# Substitutions in a nanobody directed at a PadR family regulator

The nanobody covered a surface of its target, a PadR family transcriptional regulator, formed by two helical segments and the loops that follow them. One segment presented a tyrosine and a threonine, and the other a serine and a glutamate beside a nonpolar patch of alanine and methionine.

Target sequence: MRKRGRMQLDEQYAIRLSRLIEPAVLYLLGTGAAAHGYDLLSEVNAMGLTETQVDPGAVYRVLRQLEGEGAVASTWDTSGGGPARRNYELTELGRARLASWVTVIARRAEAMQEFAKHAQELLDKG

Starting nanobody: DVQLQASGGGSVQAGGSLRLSCVASQNISKFFIMGWYRQVPGSQRERVALIGVLSVEYAGSVEGRFTISRDNAKNSIYLQMNNLKPEDSAVYYCRALWRGAYWGQGTQVTVSS

Computed backbone of the complex, before any changes:
Amino acid sequence: MRKRGRMQLDEQYAIRLSRLIEPAVLYLLGTGAAAHGYDLLSEVNAMGLTETQVDPGAVYRVLRQLEGEGAVASTWDTSGGGPARRNYELTELGRARLASWVTVIARRAEAMQEFAKHAQELLDKG
Amino acid sequence: DVQLQASGGGSVQAGGSLRLSCVASQNISKFFIMGWYRQVPGSQRERVALIGVLSVEYAGSVEGRFTISRDNAKNSIYLQMNNLKPEDSAVYYCRALWRGAYWGQGTQVTVSS
């Protein structure tokens, strides 16, 4: 039995977009584009994978979960003379997890694109 | 190998406008996120604006005054900077995100009061 109840027809019918925060975070850490939670938030929002601005707490919760599962690791950087900053790095397990996400997302995107094509053809026939 | 060429910097009076350009050596459709950063000597490089496939993000200090845009046909992104202030003076850097972060050379923007 699924955890999730019903989905609305046009707004929640698709996969919950909030689940895409995790692959976005894994990707960004893998590229080295950002290492702090605040910078990650800005990059995730720029991606536009979610329809709304992501709550900052959601990014931190994903990071904590990924760290607890061993998909990311963190260290404290005190070298700058200011307050210590928590830097996150992608682990080998994290790279494997991202690879699994790539497969899932790619298959879903292909199915969605194919459906839109066929639906448009129906509409064009009148 | 990714090369980014930033240009369009210069000197202007406060209240003026400038348009920065960044041309990539490869098709920019490869870059999931591109953006502009700026740096004042002695400070860390700070985010100014990011552009992804479906959305943009701005630093609060420039929102409403700066506009980032993309032209895939010209392999370029742009930063339109209006109502410039002296605190906008900095070296501006273009960044592209692909398999890693790639940075262009900076272009100087100087806003005099």
């Amino acid at each position: 039995m699924r955890k999730r109840g019903r989905m609305q027809l046009d707004e929640q019918y698709a996969i919950r977009l909030s689940r895409l925060i995790e692959p976005a975070v894994l990707y960004l850490l893998g590229t080295g584009a950002a290492a702090h939670g605040y910078d990650l938030l800005s990059e995730v929002n720029a991606m536009g994978l979610t329809e709304t601005q992501v709550d900052p707490g959601a990014v931190y919760r994903v990071l904590r979960q990924l760290e607890g599962e061993g998909a990311v690791a963190s260290t404290w950087d005190t070298s700058g003379g200011g307050p210590a900053r928590r830097n996150y790095e992608l682990t080998e397990l994290g790279r494997a997890r991202l690879a699994s996400w790539v497969t899932v997302i790619a298959r879903r995107a292909e199915a969605m694109q194919e459906f839109a094509k066929h639906a448009q053809e129906l509409l064009d026939k009148g | 190998d990714v090369q980014l060429q930033a240009s369009g910097g210069g000197s202007v009076q406060a209240g003026g406008s400038l348009r920065l350009s960044c041309v990539a050596s490869q098709n920019i459709s490869k870059f999931f996120i591109m953006g502009w950063y700026r740096q004042v000597p002695g400070s860390q490089r700070e985010r100014v604006a990011l552009i992804g496939v479906l959305s943009v993000e701005y630093a609060g200090s420039v929102e409403g005054r700066f506009t980032i845009s993309r032209d895939n046909a010209k392999n370029s992104i742009y930063l339109q900077m209006n109502n410039l202030k002296p605190e906008d003076s900095a070296v501006y850097y273009c960044r592209a995100l692909w398999r890693g972060a790639y940075w262009g050379q900076g272009t100087q923007v100087t806003v005099s009061s």

Binding was never measured, and all structures and outcomes were computed predictions. Residues were numbered sequentially along each chain, without an antibody numbering scheme.

In the starting model, target Glu43 formed a salt bridge with binder Arg95 and a hydrogen bond with binder Tyr37, while binder Arg47 hydrogen-bonded to target Ser42. CDR1 lay against target Met47, CDR2 against target Ala46, and CDR3 against target Tyr27 and Ala33. Each variant was compared with the baseline, meaning the best design up to that point.

## 1. R95K+L97I

The CDR3 pair R95K+L97I was predicted to destabilize the complex. Lys95 kept the salt bridge to target Glu43 and added a hydrogen bond to the backbone of target Ala33, and Ile97 extended its packing to target Tyr27 and Thr31. These gains did not explain the result, and the starting design remained the baseline.

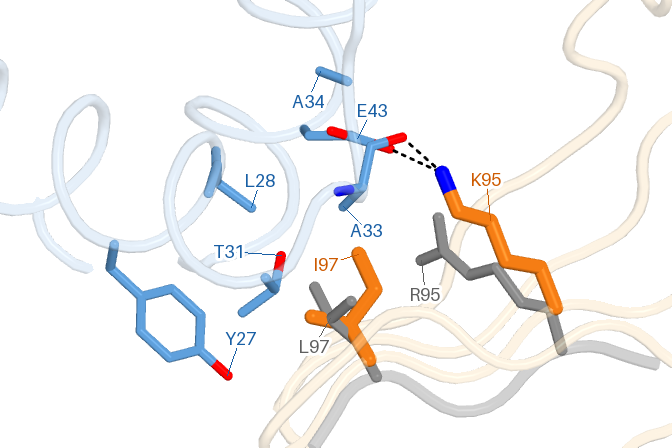
R95K+L97I near target Tyr27, Ala33 and Glu43, with old side chains in gray, new ones in orange and target residues in blue. The close-ups each come from a single predicted structure, whose polar contacts are dashed; the description keeps to bonds found in a majority of the models.

## 2. R99T+A101V

R99T+A101V, also in CDR3, was computed to be favorable and became the baseline. Binder position 99 stayed at the margin of the interface. Ala101 had only grazed target Thr31, whereas Val101 packed against target Ala33. The larger nonpolar side chain may have covered this loop better, although neither substitution was tested alone.

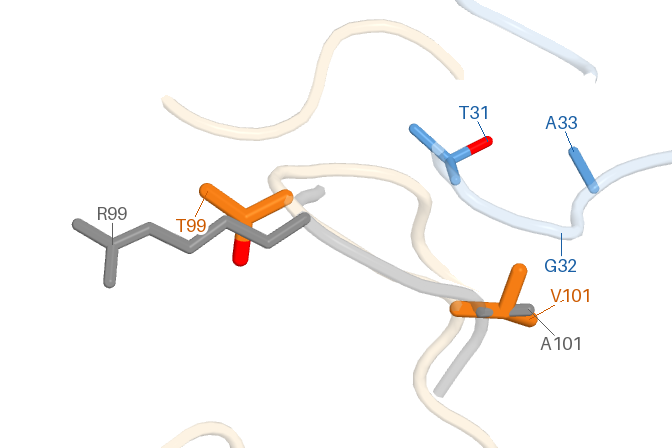
R99T+A101V beside target Thr31, Gly32 and Ala33.

## 3. G52I+S55Y

With G52I+S55Y in CDR2, the modelled interaction became much weaker. Binder Gly52 had lain close to target Ala46 and Ser55 had packed against it, but the variant could not be placed reliably. There may have been too little room for the two larger side chains.

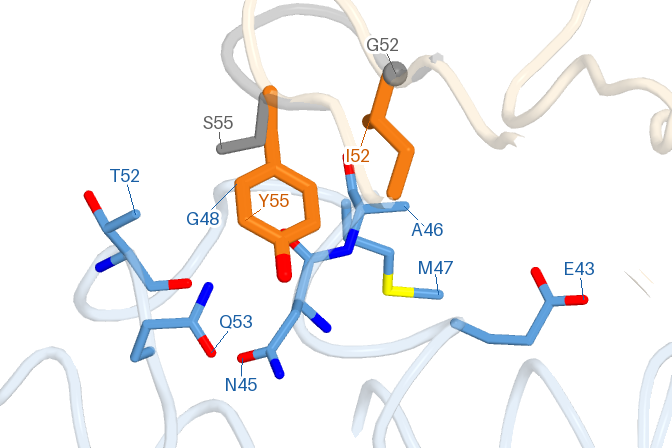
G52I+S55Y laid onto the baseline pose, near target Asn45, Ala46 and Met47.

## 4. G52L+S55A+E57T+R95D

G52L+S55A+E57T+R95D was expected to reduce affinity sharply, and no dependable binding mode emerged. R95D put a negative charge where the binder had paired with target Glu43, making repulsion plausible. Crowding by Leu52, or loss of the hydrogen bond from binder Glu57 to target Gln53, could also have contributed.

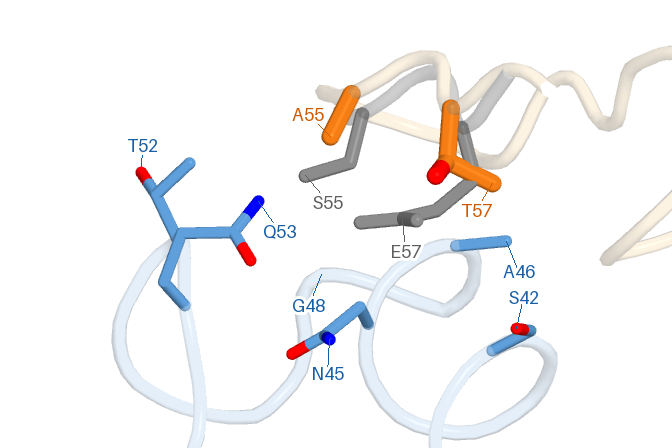
S55A+E57T superposed on the baseline pose, near target Asn45, Ala46 and Gln53.

## 5. G52W+E57W+R95Y+V101T

G52W+E57W+R95Y+V101T was computed to be highly unfavorable, leaving the binder's position uncertain. Tryptophans replaced two residues next to target Ala46, Tyr95 lacked the charge that had complemented target Glu43, and Thr101 added polarity where valine had met target Ala33. Their effects could not be separated.

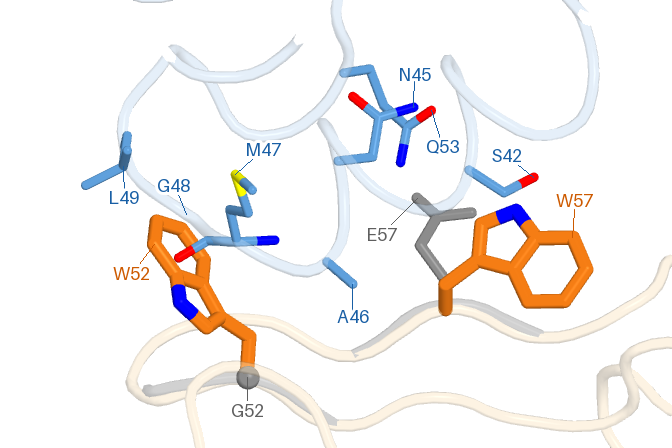
G52W+E57W laid onto the baseline pose, around target Asn45, Ala46 and Met47.

## 6. F32V+L50K+G52S+L54F

A large destabilization was predicted for F32V+L50K+G52S+L54F, which gave no reliable model of the complex. In the baseline, Phe32 had packed against target Tyr27 and Met47, and Leu50 against target Glu43 and Ala46. Shortening the first and charging the second may have undermined this packing.

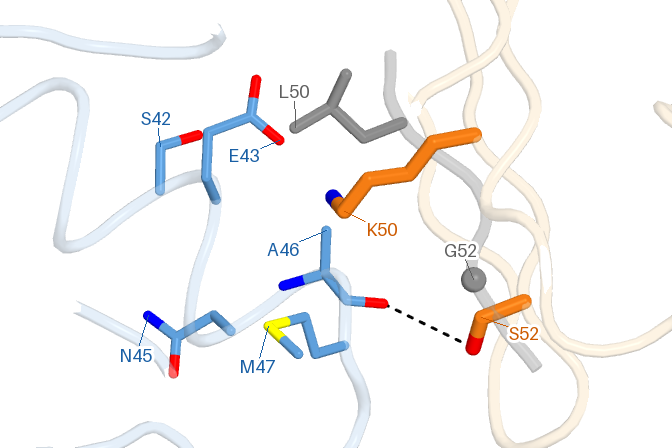
L50K+G52S with target Ser42, Glu43 and Ala46.

## 7. L50R+V101R

L50R+V101R was expected to hurt binding badly. Arg50 formed a salt bridge with target Glu43 and a hydrogen bond with target Ser42, but framework residues Tyr37 and Arg47 lost their own bonds to those partners. Arg101 exchanged packing against target Ala33 for hydrogen bonds to the backbone of target Thr31 and Gly32. The new polar contacts apparently failed to repay those they displaced.

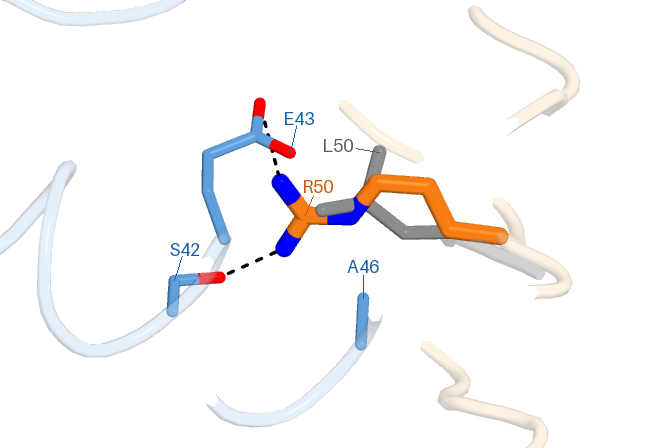
L50R beside target Ser42, Glu43 and Ala46.

## 8. I33L+S55F

The modelled interaction weakened with I33L+S55F. Binder Leu33 kept isoleucine's contacts with target Ala46 and Met47 and also reached Glu43. However, Phe55 rested on target Gly48 instead of Ala46, and binder Phe32 lost contact with target Tyr27. The added ring may have shifted the fit, though its effect was not isolated.

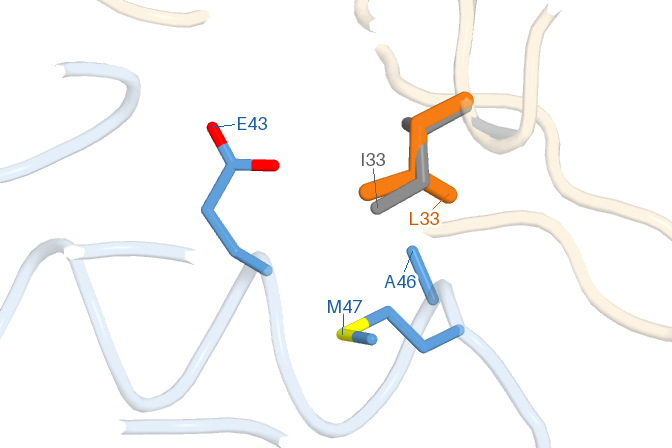
I33L facing target Glu43, Ala46 and Met47.

## 9. F32L+I33T+L54I+L97S

F32L+I33T+L54I+L97S was computed to be unfavorable. Leu32 preserved phenylalanine's contacts, Thr33 hydrogen-bonded to target Glu43, and Ile54 packed against target Gly48. In CDR3, Ser97 scarcely reached the target surface of Tyr27, Thr31 and Ala33 that leucine had covered, and Val101 left target Ala33. This lost packing probably outweighed the gains, which included hydrogen bonds from Gly52 and Arg95 to the target backbone.

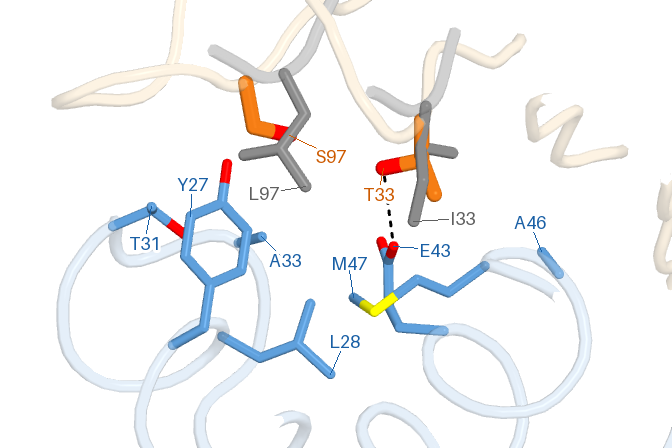
I33T+L97S with target Tyr27, Thr31, Ala33 and Glu43.

## 10. G52D+L54E

G52D+L54E was predicted to destabilize the complex severely, and the variant had no well-defined placement. The original residues had only brushed target Ala46, Met47 and Gly48. That stretch offered no positive charge, so drawing two carboxylates out of water beside it was probably costly.

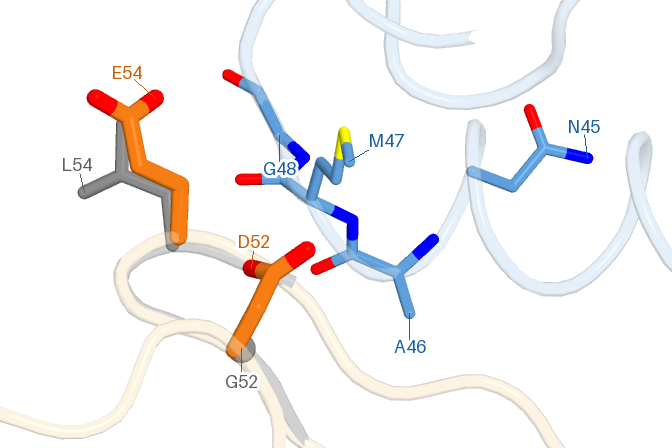
G52D+L54E superposed on the baseline pose, beside target Ala46, Met47 and Gly48.

## 11. L50S+S55D

Affinity was expected to fall steeply with L50S+S55D. Both original residues had packed against target Ala46, and the new contacts could not be assigned with confidence. A small polar residue at binder position 50 and an acid at 55 were likely poor partners for the alanine's methyl group.

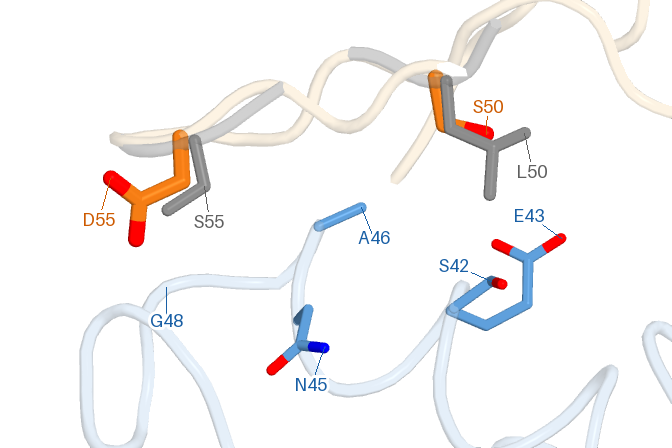
L50S+S55D near target Glu43, Asn45 and Ala46.

## 12. I33L+L50P+L54I+S55I

I33L+L50P+L54I+S55I made the modelled interaction far weaker. Binder Leu33 and Ile55 still packed against target Ala46, but Pro50 made only glancing contact where leucine had covered target Glu43 and Ala46, and Ile54 had no consistent partner. Proline, which lacks a backbone NH, may also have distorted the strand leading into the CDR2 loop.

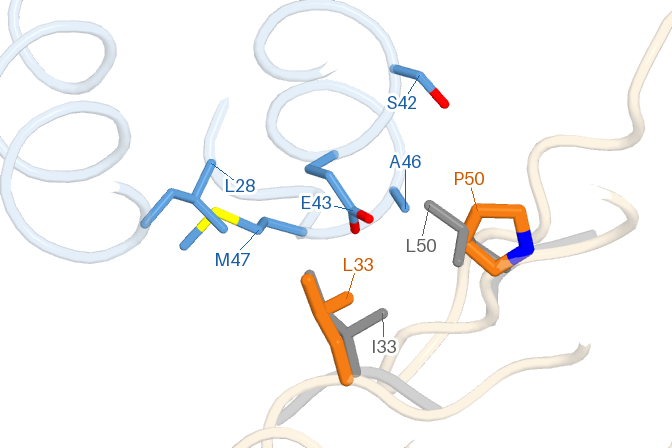
I33L+L50P with target Ser42, Glu43, Ala46 and Met47.

## 13. G52N+V53I+L97I+G100S

G52N+V53I+L97I+G100S was expected to hurt binding. Asn52 gained hydrogen bonds to the backbone of target Ala46 and Met47, while Ile53 lost valine's faint contact with them. Ile97 and Ser100 kept the contacts of their predecessors. The contacts offered no clear explanation, although replacing glycines may have strained the loops.

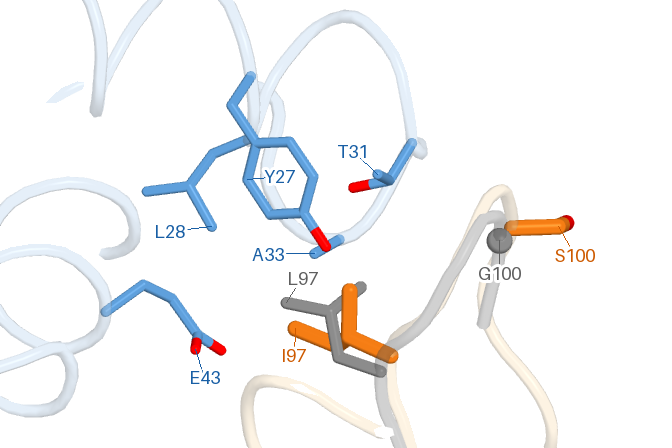
L97I+G100S near target Tyr27, Thr31 and Ala33.

## 14. F32M+I33L

The CDR1 pair F32M+I33L was predicted to stabilize the complex and was carried forward with R99T+A101V. Met32 retained packing against target Tyr27 and Met47, Leu33 added contact with target Glu43, and binder Leu54 settled against target Gly48. Flexible methionine may have accommodated the neighboring leucine well. I33L had also appeared in variants 8 and 12, whose poorer outcomes showed how much the accompanying substitutions mattered.

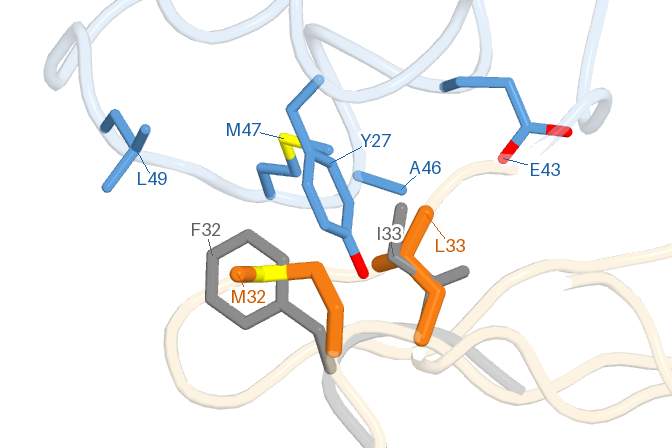
F32M+I33L facing target Tyr27, Glu43, Ala46 and Met47.

## 15. S55A+E57N+W98G+G100E

S55A+E57N+W98G+G100E was expected to enhance affinity, and this variant became the baseline. Ala55 gave up a hydrogen bond to the backbone of target Asn45 but stayed against target Ala46, with which binder Gly52 gained a backbone-to-backbone hydrogen bond. Asn57 packed against target Ser42 and Ala46 instead of Asn45 and Ala46. The smaller side chains may have let CDR2 sit closer. Gly98 kept the hydrogen bond to target Tyr27, which used the binder's backbone and did not need the tryptophan ring, and Glu100 remained peripheral.

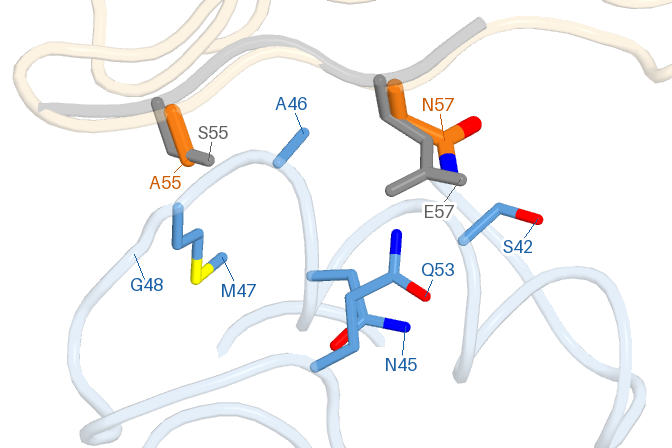
S55A+E57N beside target Ser42, Asn45 and Ala46.

## 16. L33N+N57K

L33N+N57K was computed to be unfavorable. Asn33 only skimmed target Ala46 and Met47, and Lys57 lost the packing against target Ser42 and Ala46. Binder Tyr37 also lost its hydrogen bond to target Glu43, and binder Arg47 and Leu50 packed less fully, suggesting a general loosening along this helix.

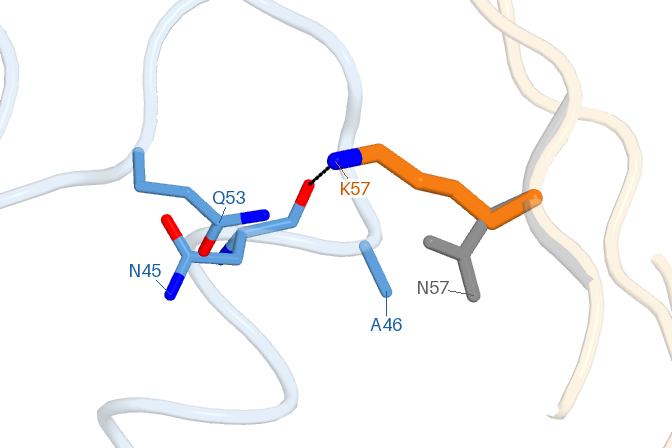
N57K near target Asn45, Ala46 and Gln53, with the baseline binder laid onto the variant's pose.

## 17. L50Q+N57L+R95N+V101L

The modelled interaction weakened greatly with L50Q+N57L+R95N+V101L. Gln50 hydrogen-bonded to target Glu43 and Leu57 packed along the same helix, but Asn95 made no lasting contact in place of the salt bridge. Leu101 lost target Ala33, and Gly52 its bond to target Ala46. Removing the charge pair was a plausible cause, though not the only candidate.

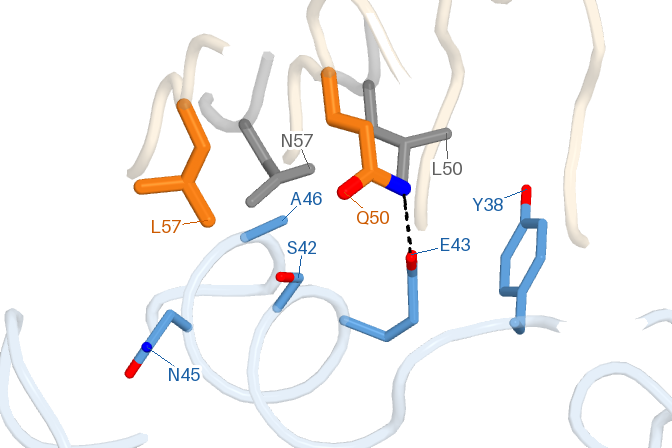
L50Q+N57L with target Ser42, Glu43, Asn45 and Ala46.

## 18. L50Y+V56L+G98V+T99Q

L50Y+V56L+G98V+T99Q was predicted to destabilize the complex strongly, and no trustworthy arrangement was obtained. Tyr50 may have been too bulky for leucine's place against target Glu43 and Ala46, and Val98 may have disturbed the backbone that bonded to target Tyr27. Binder positions 56 and 99 had made little contact beforehand.

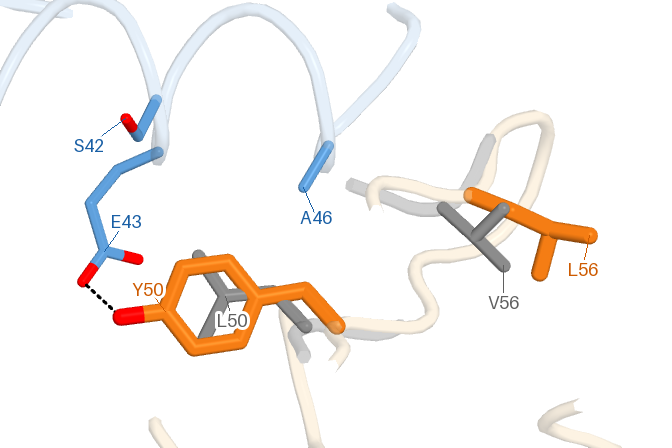
L50Y+V56L near target Ser42, Glu43 and Ala46.

## Final design and interface preferences

Variant 15 was the best design overall, and its predicted interaction was far stronger than that of the starting nanobody. It carried F32M+I33L+S55A+E57N+W98G+R99T+G100E+A101V, and its interface was modelled with confidence.

Final nanobody: DVQLQASGGGSVQAGGSLRLSCVASQNISKFMLMGWYRQVPGSQRERVALIGVLAVNYAGSVEGRFTISRDNAKNSIYLQMNNLKPEDSAVYYCRALGTEVYWGQGTQVTVSS

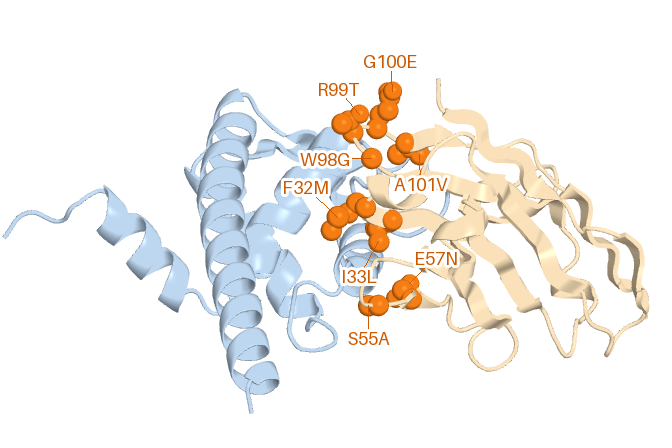
The final complex, with the target in pale blue, the binder in pale orange and side chains that differ from the start as orange spheres.

The predictions favored a binder that kept its polar core, with Arg95 and Tyr37 engaging target Glu43 and Arg47 engaging target Ser42. Around this core they favored medium-sized nonpolar side chains: Met32 against target Tyr27 and Met47, Leu33 and Leu50 against target Glu43 and Ala46, and Leu97 and Val101 over target Ala33. In CDR2, the preferred design placed the compact residues Gly52, Ala55 and Asn57 around target Ala46, with Leu54 against target Gly48. At binder position 98, the backbone alone supplied the hydrogen bond to target Tyr27.

The predictions disfavored bulky or acidic residues at binder positions 52 and 55, and small polar ones at 33 and 97. Every variant that replaced Leu50, Gly52 or Arg95 fared worse, even with lysine at 95, although substitutions always came in groups and these preferences therefore remained inferences. Overall, the models favored close nonpolar packing around an intact polar core over new hydrogen bonds or salt bridges gained at the expense of either.